# Shaping a helical minibinder against a DUF2508 protein

The starting design is a 93-residue minibinder with three helices, set against a mostly helical surface of a DUF2508 domain-containing protein from Eubacteriaceae.

Target sequence: MKMTEYIQESNGIENRKKQWKEVLKTISKKTAEQLERERIRQEEKDFVQLINQAKEDWKNAQIYFEEVTDPDLIELAIYQMEAAKVFYMYLLKEAKRKGISA

Starting binder sequence: DKDKDSKSDEELREELRELAKGYFELLDRLDDPGDEADIAAFIKGLIEATKKLIDAVKKSAKKKGAPTSIAKIMIAYLENQLPALEELLASSQ

Folding the sequences together gives this model.
Amino acid sequence: MKMTEYIQESNGIENRKKQWKEVLKTISKKTAEQLERERIRQEEKDFVQLINQAKEDWKNAQIYFEEVTDPDLIELAIYQMEAAKVFYMYLLKEAKRKGISA
Amino acid sequence: DKDKDSKSDEELREELRELAKGYFELLDRLDDPGDEADIAAFIKGLIEATKKLIDAVKKSAKKKGAPTSIAKIMIAYLENQLPALEELLASSQ
Repeated sequence: MKMTEYIQESNGIENRKKQWKEVLKTISKKTAEQLERERIRQEEKDFVQLINQAKEDWKNAQIYFEEVTDPDLIELAIYQMEAAKVFYMYLLKEAKRKGISA
Repeated sequence: DKDKDSKSDEELREELRELAKGYFELLDRLDDPGDEADIAAFIKGLIEATKKLIDAVKKSAKKKGAPTSIAKIMIAYLENQLPALEELLASSQ
């Protein structure tokens, strides 16, 4: 076995290791990008759930205001209805600012 | 025995009104907190106002013996607002 062939074979092995390392780095980068996109998608779903809950809370607060008879709770029901409306509207504005379709 | 103190009842009603008003005024400013430089501190204050209101509604219901179904629903709404506000706090930092 010539010294030249041994050096060429050693260089060939090292080139394959370098190529394999670059392949693994590329795969790891794509996996990280995919995980980041999944994280963002989950955060958007969570925020949409907040909006949907706030919408239902406002609807229910209007119903509960119609049913309240306890004089201690009448003003609370009014403020709770108005607060639920404001919170829902705020979340819609935040969704628009964040680019979330809700 | 539960209904003997009508003046205490009126004082409790006034306390509930003031706490509910404070809660709403803080929440209404969420989109534009004015001179508040620290949005996280503002949201923390809103969380504390919500907790105080919950406690006051529970105390009023307990004094009357048992909460009505409407009082339970109002308390549940306020308690559910706490996780929503905590999520907003986390996203503000």

Binder helix 1 runs along the target from D72 to K93, with salt bridges at both ends and largely nonpolar packing between them. Helix 2 touches target D70, D72 and L76. Helix 3 stretches from target Y64 and V68 across to F87 and L50.

All structures and binding changes here are computed, not measured, and reflect how a model rates each predicted interface. Each design makes substitutions in the incumbent, the best binder so far, and is compared with it.

## Packing across the three helices

What does Q81->L do in helix 3, where the glutamine rests against target F87? Predicted affinity falls sharply, and the binder cannot be placed reliably. Leucine would seem a natural partner for an aromatic ring, so the loss suggests that the polar amide has a role beyond this packing.

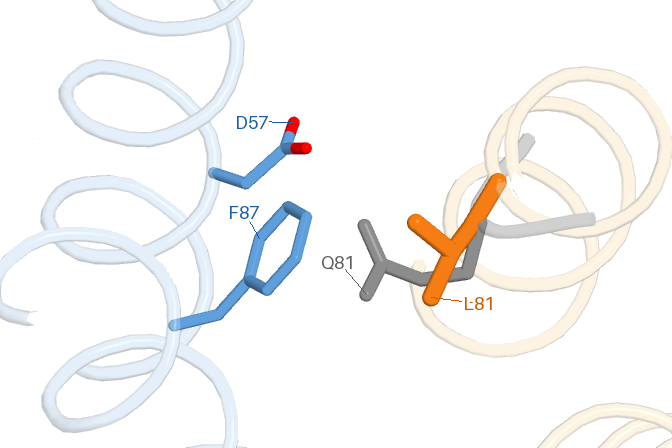
Q81->L is overlaid on the incumbent's pose near target D57 and F87, with the old side chain gray, the new one orange and target residues blue. In every panel, a dashed line is a polar contact in that particular model; the text counts only contacts that most of the models share.

How does L53->I fare in helix 2, where the leucine meets target L76? There is a large fall in predicted affinity, with no dependable pose to inspect. Isoleucine is equally large but branches closer to the backbone, which may disturb the helix or its fit.

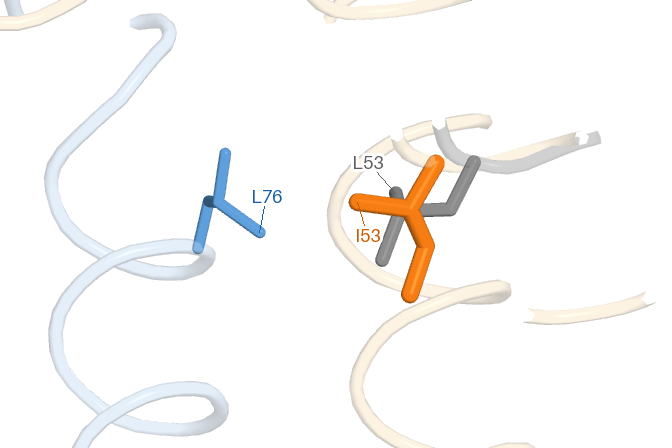
L53->I is overlaid on the incumbent's pose beside target L76.

In helix 1, the ring of F24 lies across target Y79, E82 and A83, so what follows from F24->L? Predicted affinity falls steeply and the binding mode becomes uncertain. Leucine probably covers this patch less well than a broad, flat ring. The starting design remains the incumbent.

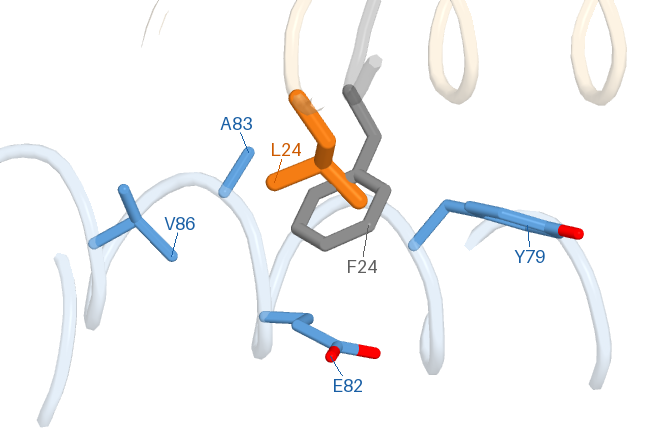
F24->L is shown with target Y79, E82, A83 and V86.

What happens when helix 3 takes both I73->N, at a contact with target Y64, and A84->N, at a contact with target F87? Predicted affinity rises sharply, and this design becomes the incumbent, carrying both substitutions forward.

Binder N73 still meets target Y64, while N84 keeps target F87 and also reaches L50. Binder I70 and M74 now touch target Y64 too. Meanwhile, M74 leaves target L73, and binder E87 no longer sits near the like charge of target D46. The longer side chain at 84 and a small resettling of helix 3 may explain the gain, but neither substitution can be credited alone.

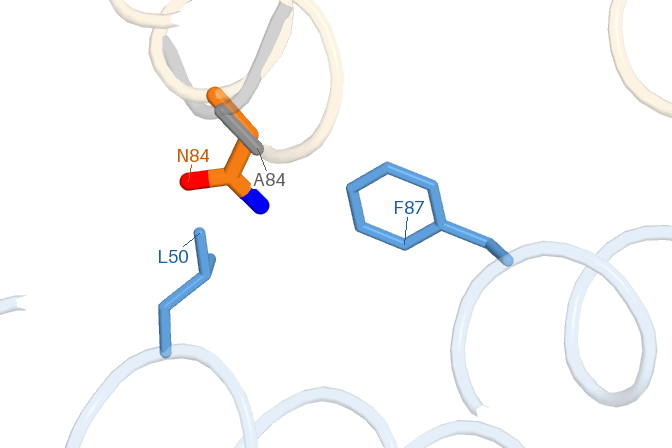
A84->N is shown with target L50 and F87.

## Helix 1 and the surface around target F87

What comes of F24->E, which puts an acid in place of the ring covering target Y79, E82 and A83? Predicted affinity falls far below the incumbent's, and no trustworthy pose emerges. The likely costs are lost aromatic packing and a negative charge close to target E82.

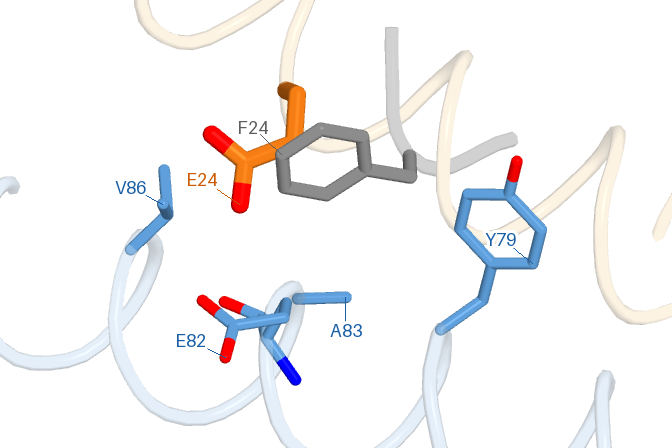
F24->E is overlaid on the incumbent's pose near target Y79, E82, A83 and V86.

Binder D31 forms a salt bridge with target K93, so how does D31->F compare? Predicted affinity falls. The new ring touches target V86, M89, Y90 and K93, and there is a backbone hydrogen bond to K93. However, the salt bridge is gone, binder L30 loses target F87, and binder L88 loses target Y90. The added packing apparently fails to repay those losses.

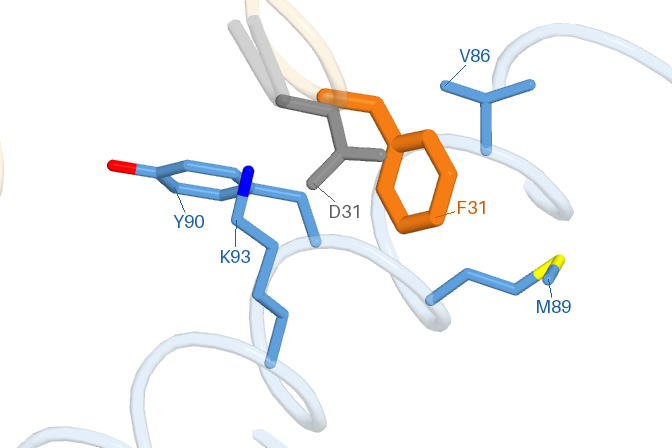
D31->F is shown with target V86, M89, Y90 and K93.

What if L16->I, at a residue that only grazes target D72 and L73, accompanies F24->L, at the contact with target Y79, E82 and A83? The pair lowers predicted affinity. Binder L24 keeps the ring's partners and I16 reaches target L76, but binder A20 and L53 both lose that leucine. Binder L30 also leaves target F87, and binder E87 again approaches target D46.

These shifts suggest a poorer overall fit. The fall is milder than with F24->L alone, but the incumbent has changed too, so the difference cannot be assigned to L16->I.

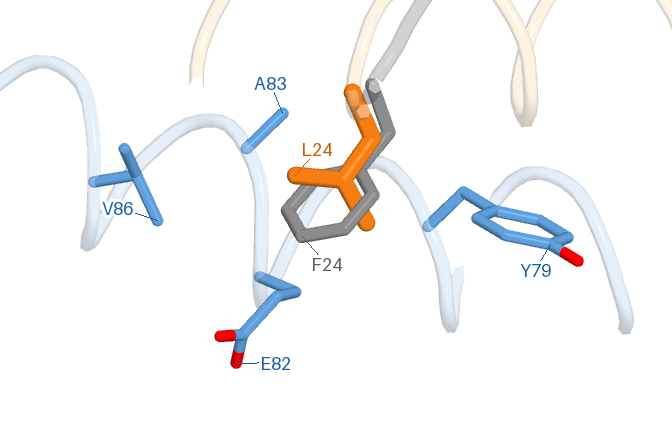
F24->L is shown among target Y79, E82, A83 and V86.

How does Q81->M affect the spot where glutamine meets target F87? Predicted affinity drops heavily, leaving the pose unresolved. Methionine is flexible and similar to glutamine in length. Taken with the leucine result, this points toward a need for the amide's polar chemistry.

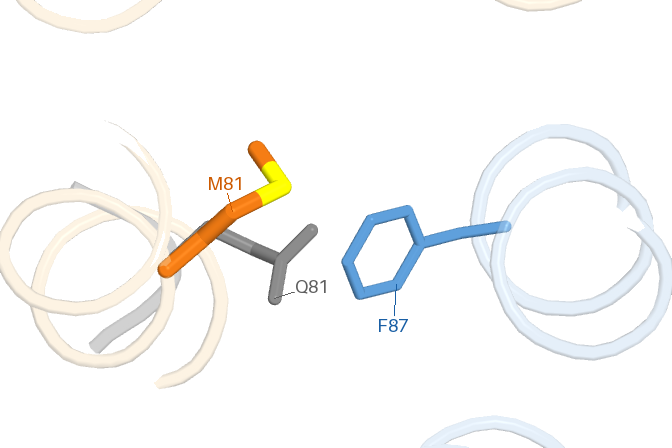
Q81->M is overlaid on the incumbent's pose beside target F87.

What is the effect of L30->Y with Q81->E, when the leucine touches target F87 and Y90 and the glutamine shares F87? The result is a large fall in predicted affinity, without a reliable complex. Tyrosine may crowd the aromatic patch, or glutamate may be a poor stand-in for a neutral amide that can donate hydrogen bonds. The pairing leaves either explanation open.

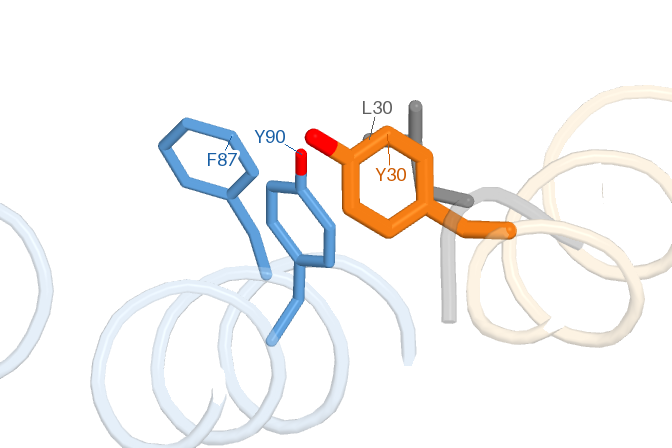
L30->Y is overlaid on the incumbent's pose near target F87 and Y90.

## Around target D70, D72 and L73

Binder R13 lies against target P71 and forms a salt bridge with D72, so what does R13->F bring? Predicted affinity falls sharply, and the binder's placement is uncertain. Phenylalanine cannot replace the charge pairing and probably suits this acidic area poorly.

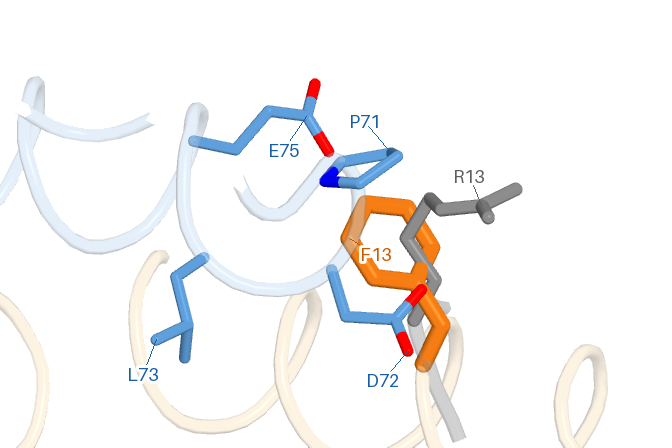
R13->F is overlaid on the incumbent's pose near target P71, D72, L73 and E75.

What about A71->Q, which lengthens a side chain that just brushes target L73? Predicted affinity falls a long way, with no clear binding mode. The alanine's faint contact does not explain this, though there may be little room for a larger polar group.

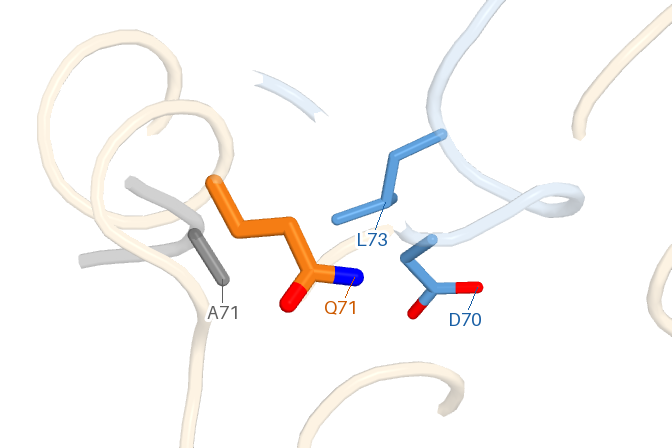
A71->Q is overlaid on the incumbent's pose near target D70 and L73.

How do K64->Y and M74->I fare together, given that the lysine pairs with target D70 and D72 and the methionine nestles among target Y64, L76, A77 and Q80? Predicted affinity drops steeply, and the new contacts cannot be read with confidence. Tyrosine removes a complementary charge, while isoleucine is shorter and less flexible than methionine. Either change could account for the loss.

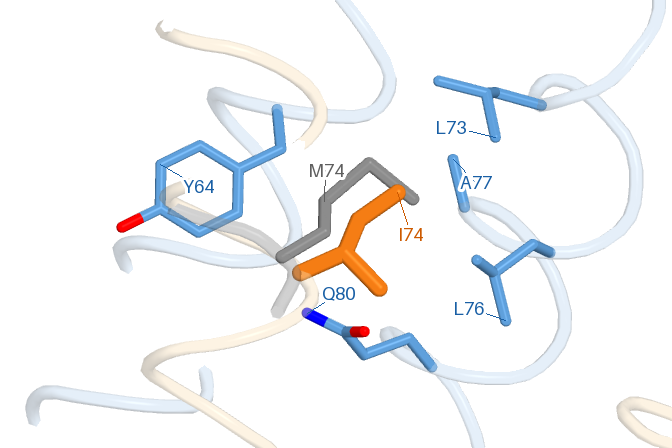
M74->I is overlaid on the incumbent's pose among target Y64, L73, L76, A77 and Q80.

What does A71->E do at the alanine's glancing contact with target L73? It causes a large fall in predicted affinity and leaves no settled pose. Since neutral glutamine also fares badly, size or polarity is a likelier shared cause than charge alone.

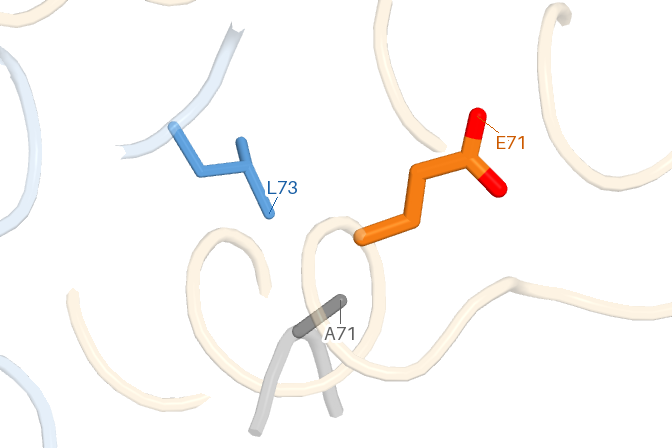
A71->E is overlaid on the incumbent's pose beside target L73.

## Along the target helix from D72 to A84

What follows when R13->K alters the contact with target P71 and D72, and Y77->S removes a ring lying against target D57, Q80 and A84? Predicted affinity falls sharply, and the complex is poorly defined. Lysine keeps the positive charge, whereas serine gives up most of tyrosine's bulk. That makes the missing ring a plausible cause, although this design does not isolate it.

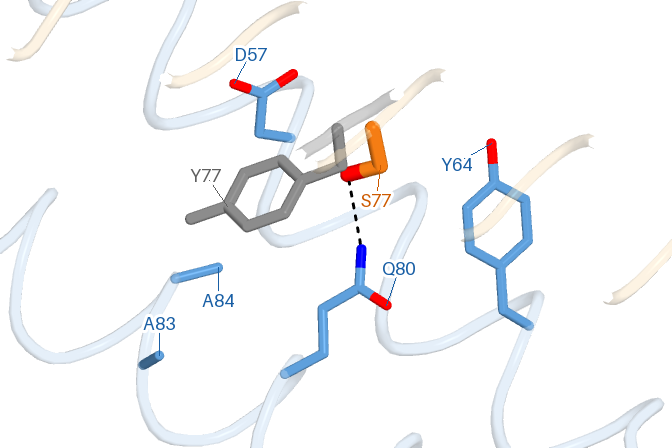
Y77->S is shown with target D57, Y64, Q80, A83 and A84.

Binder R17 forms a salt bridge with target E75, and binder L53 touches target L76, so what happens with R17->S and L53->V? Predicted affinity falls far, with no convincing placement. Serine cannot supply the salt bridge, and valine branches near the backbone like the isoleucine tried earlier. Both may contribute.

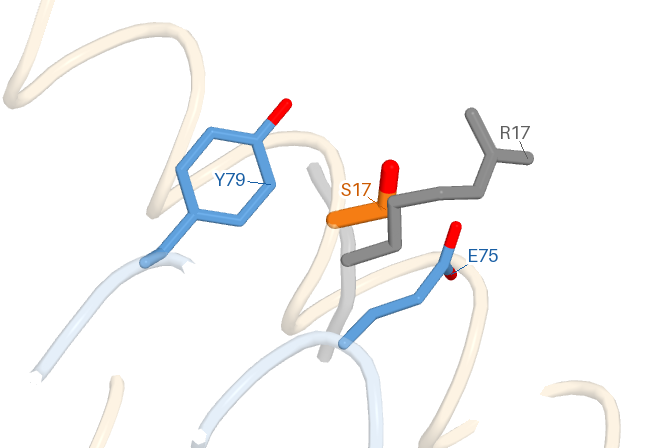
R17->S is overlaid on the incumbent's pose near target E75 and Y79.

How does the interface respond to Y23->S, where the tyrosine covers target A83? A steep drop in predicted affinity follows, and the pose is left in doubt. The target's small alanine probably leaves space that a large binder side chain fills, and the ring may also support the binder's own fold.

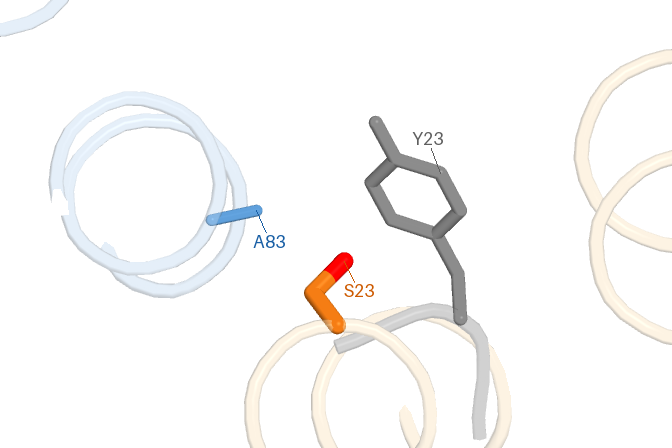
Y23->S is overlaid on the incumbent's pose beside target A83.

## Helix 3, target Y64 and the nearby loop

What if N73->I restores the original residue beside target Y64, while Y77->K replaces the ring touching target D57, Q80 and A84? Predicted affinity falls sharply. Binder I73 still meets target Y64. Binder K77 hydrogen-bonds to the backbone of target D57 and touches A61 and Y64, but leaves Q80 and A84.

Among other shifts, binder I70 loses target Y64 and E67, while binder M74 regains target L73 and a backbone hydrogen bond to Q80. Lysine may be a poor replacement for the ring, or the reversion may undo part of the earlier gain. The design with N73 and N84 remains the incumbent.

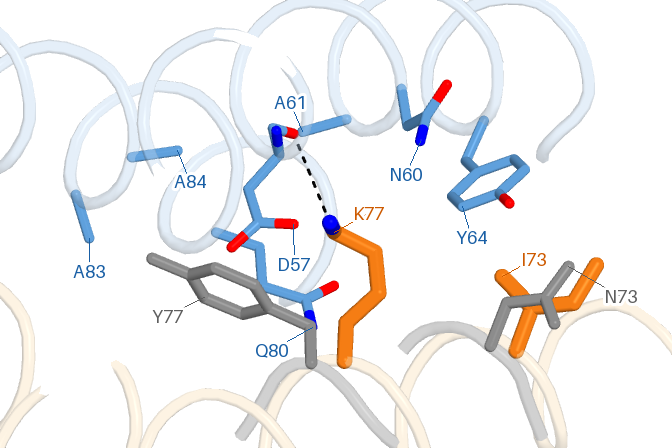
Y77->K and N73->I are shown with target residues including D57, A61, Y64, Q80 and A84.

What does I70->Q do where the isoleucine sits against target Y64, E67 and V68? Predicted affinity rises, and this design becomes the incumbent. Binder Q70 retains the contact with target V68 and makes a backbone hydrogen bond to Y64. It also hydrogen-bonds to the backbone of target E67, T69 and D70, and to the T69 side chain.

Elsewhere, binder Y23 and L78 gain target Q80, and binder Y77 gains target A61, while binder L30, D31 and V57 lose some packing. Where a helix opens into a loop, backbone groups often lack partners, and glutamine's amide probably satisfies them as isoleucine cannot.

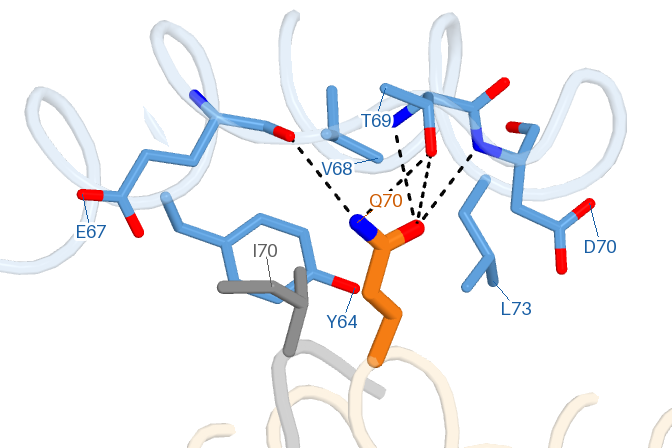
I70->Q is shown with target Y64, E67, V68, T69, D70 and L73.

## The whole interface

The best design combines I70->Q, I73->N and A84->N. Its predicted affinity is far above that of the start, and its interface is modelled with confidence.

Final binder sequence: DKDKDSKSDEELREELRELAKGYFELLDRLDDPGDEADIAAFIKGLIEATKKLIDAVKKSAKKKGAPTSQAKNMIAYLENQLPNLEELLASSQ

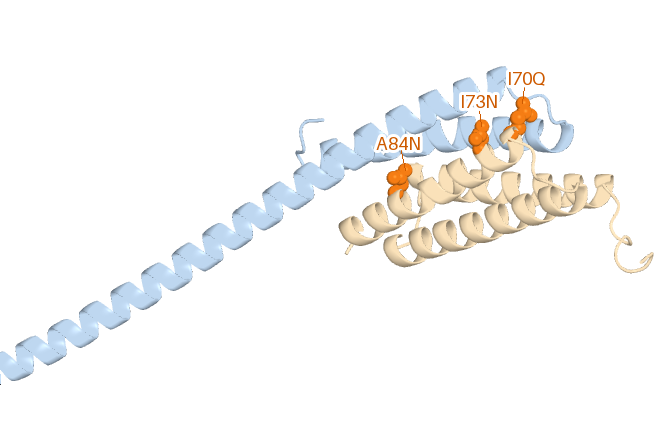
The final complex shows the target in pale blue and the binder in pale orange, with side chains that differ from the start as orange spheres.

On binder helix 3, the predictions favor well-placed amides: Q70 at the target loop, N73 beside target Y64, and Q81 and N84, which both hydrogen-bond to target D57 in the final model. The two asparagines are supported only as a pair. Binder M74 and Y77 also seem worth keeping, though each is changed only alongside another residue.

On helices 1 and 2, the predictions favor aromatic rings at 23 and 24 over target A83, and leucine at 53 against target L76. Complementary charges flank this packing: binder R13, R17 and K64 face the target's acidic D70, D72 and E75, and binder D31 faces target K93. The evidence is most direct for R13 and D31.

The changes to avoid, by these predictions, are shrinking the aromatic rings, trading salt bridges for bulk, branching near the backbone at binder position 53, and placing a long polar side chain at 71 or a nonpolar one at 81.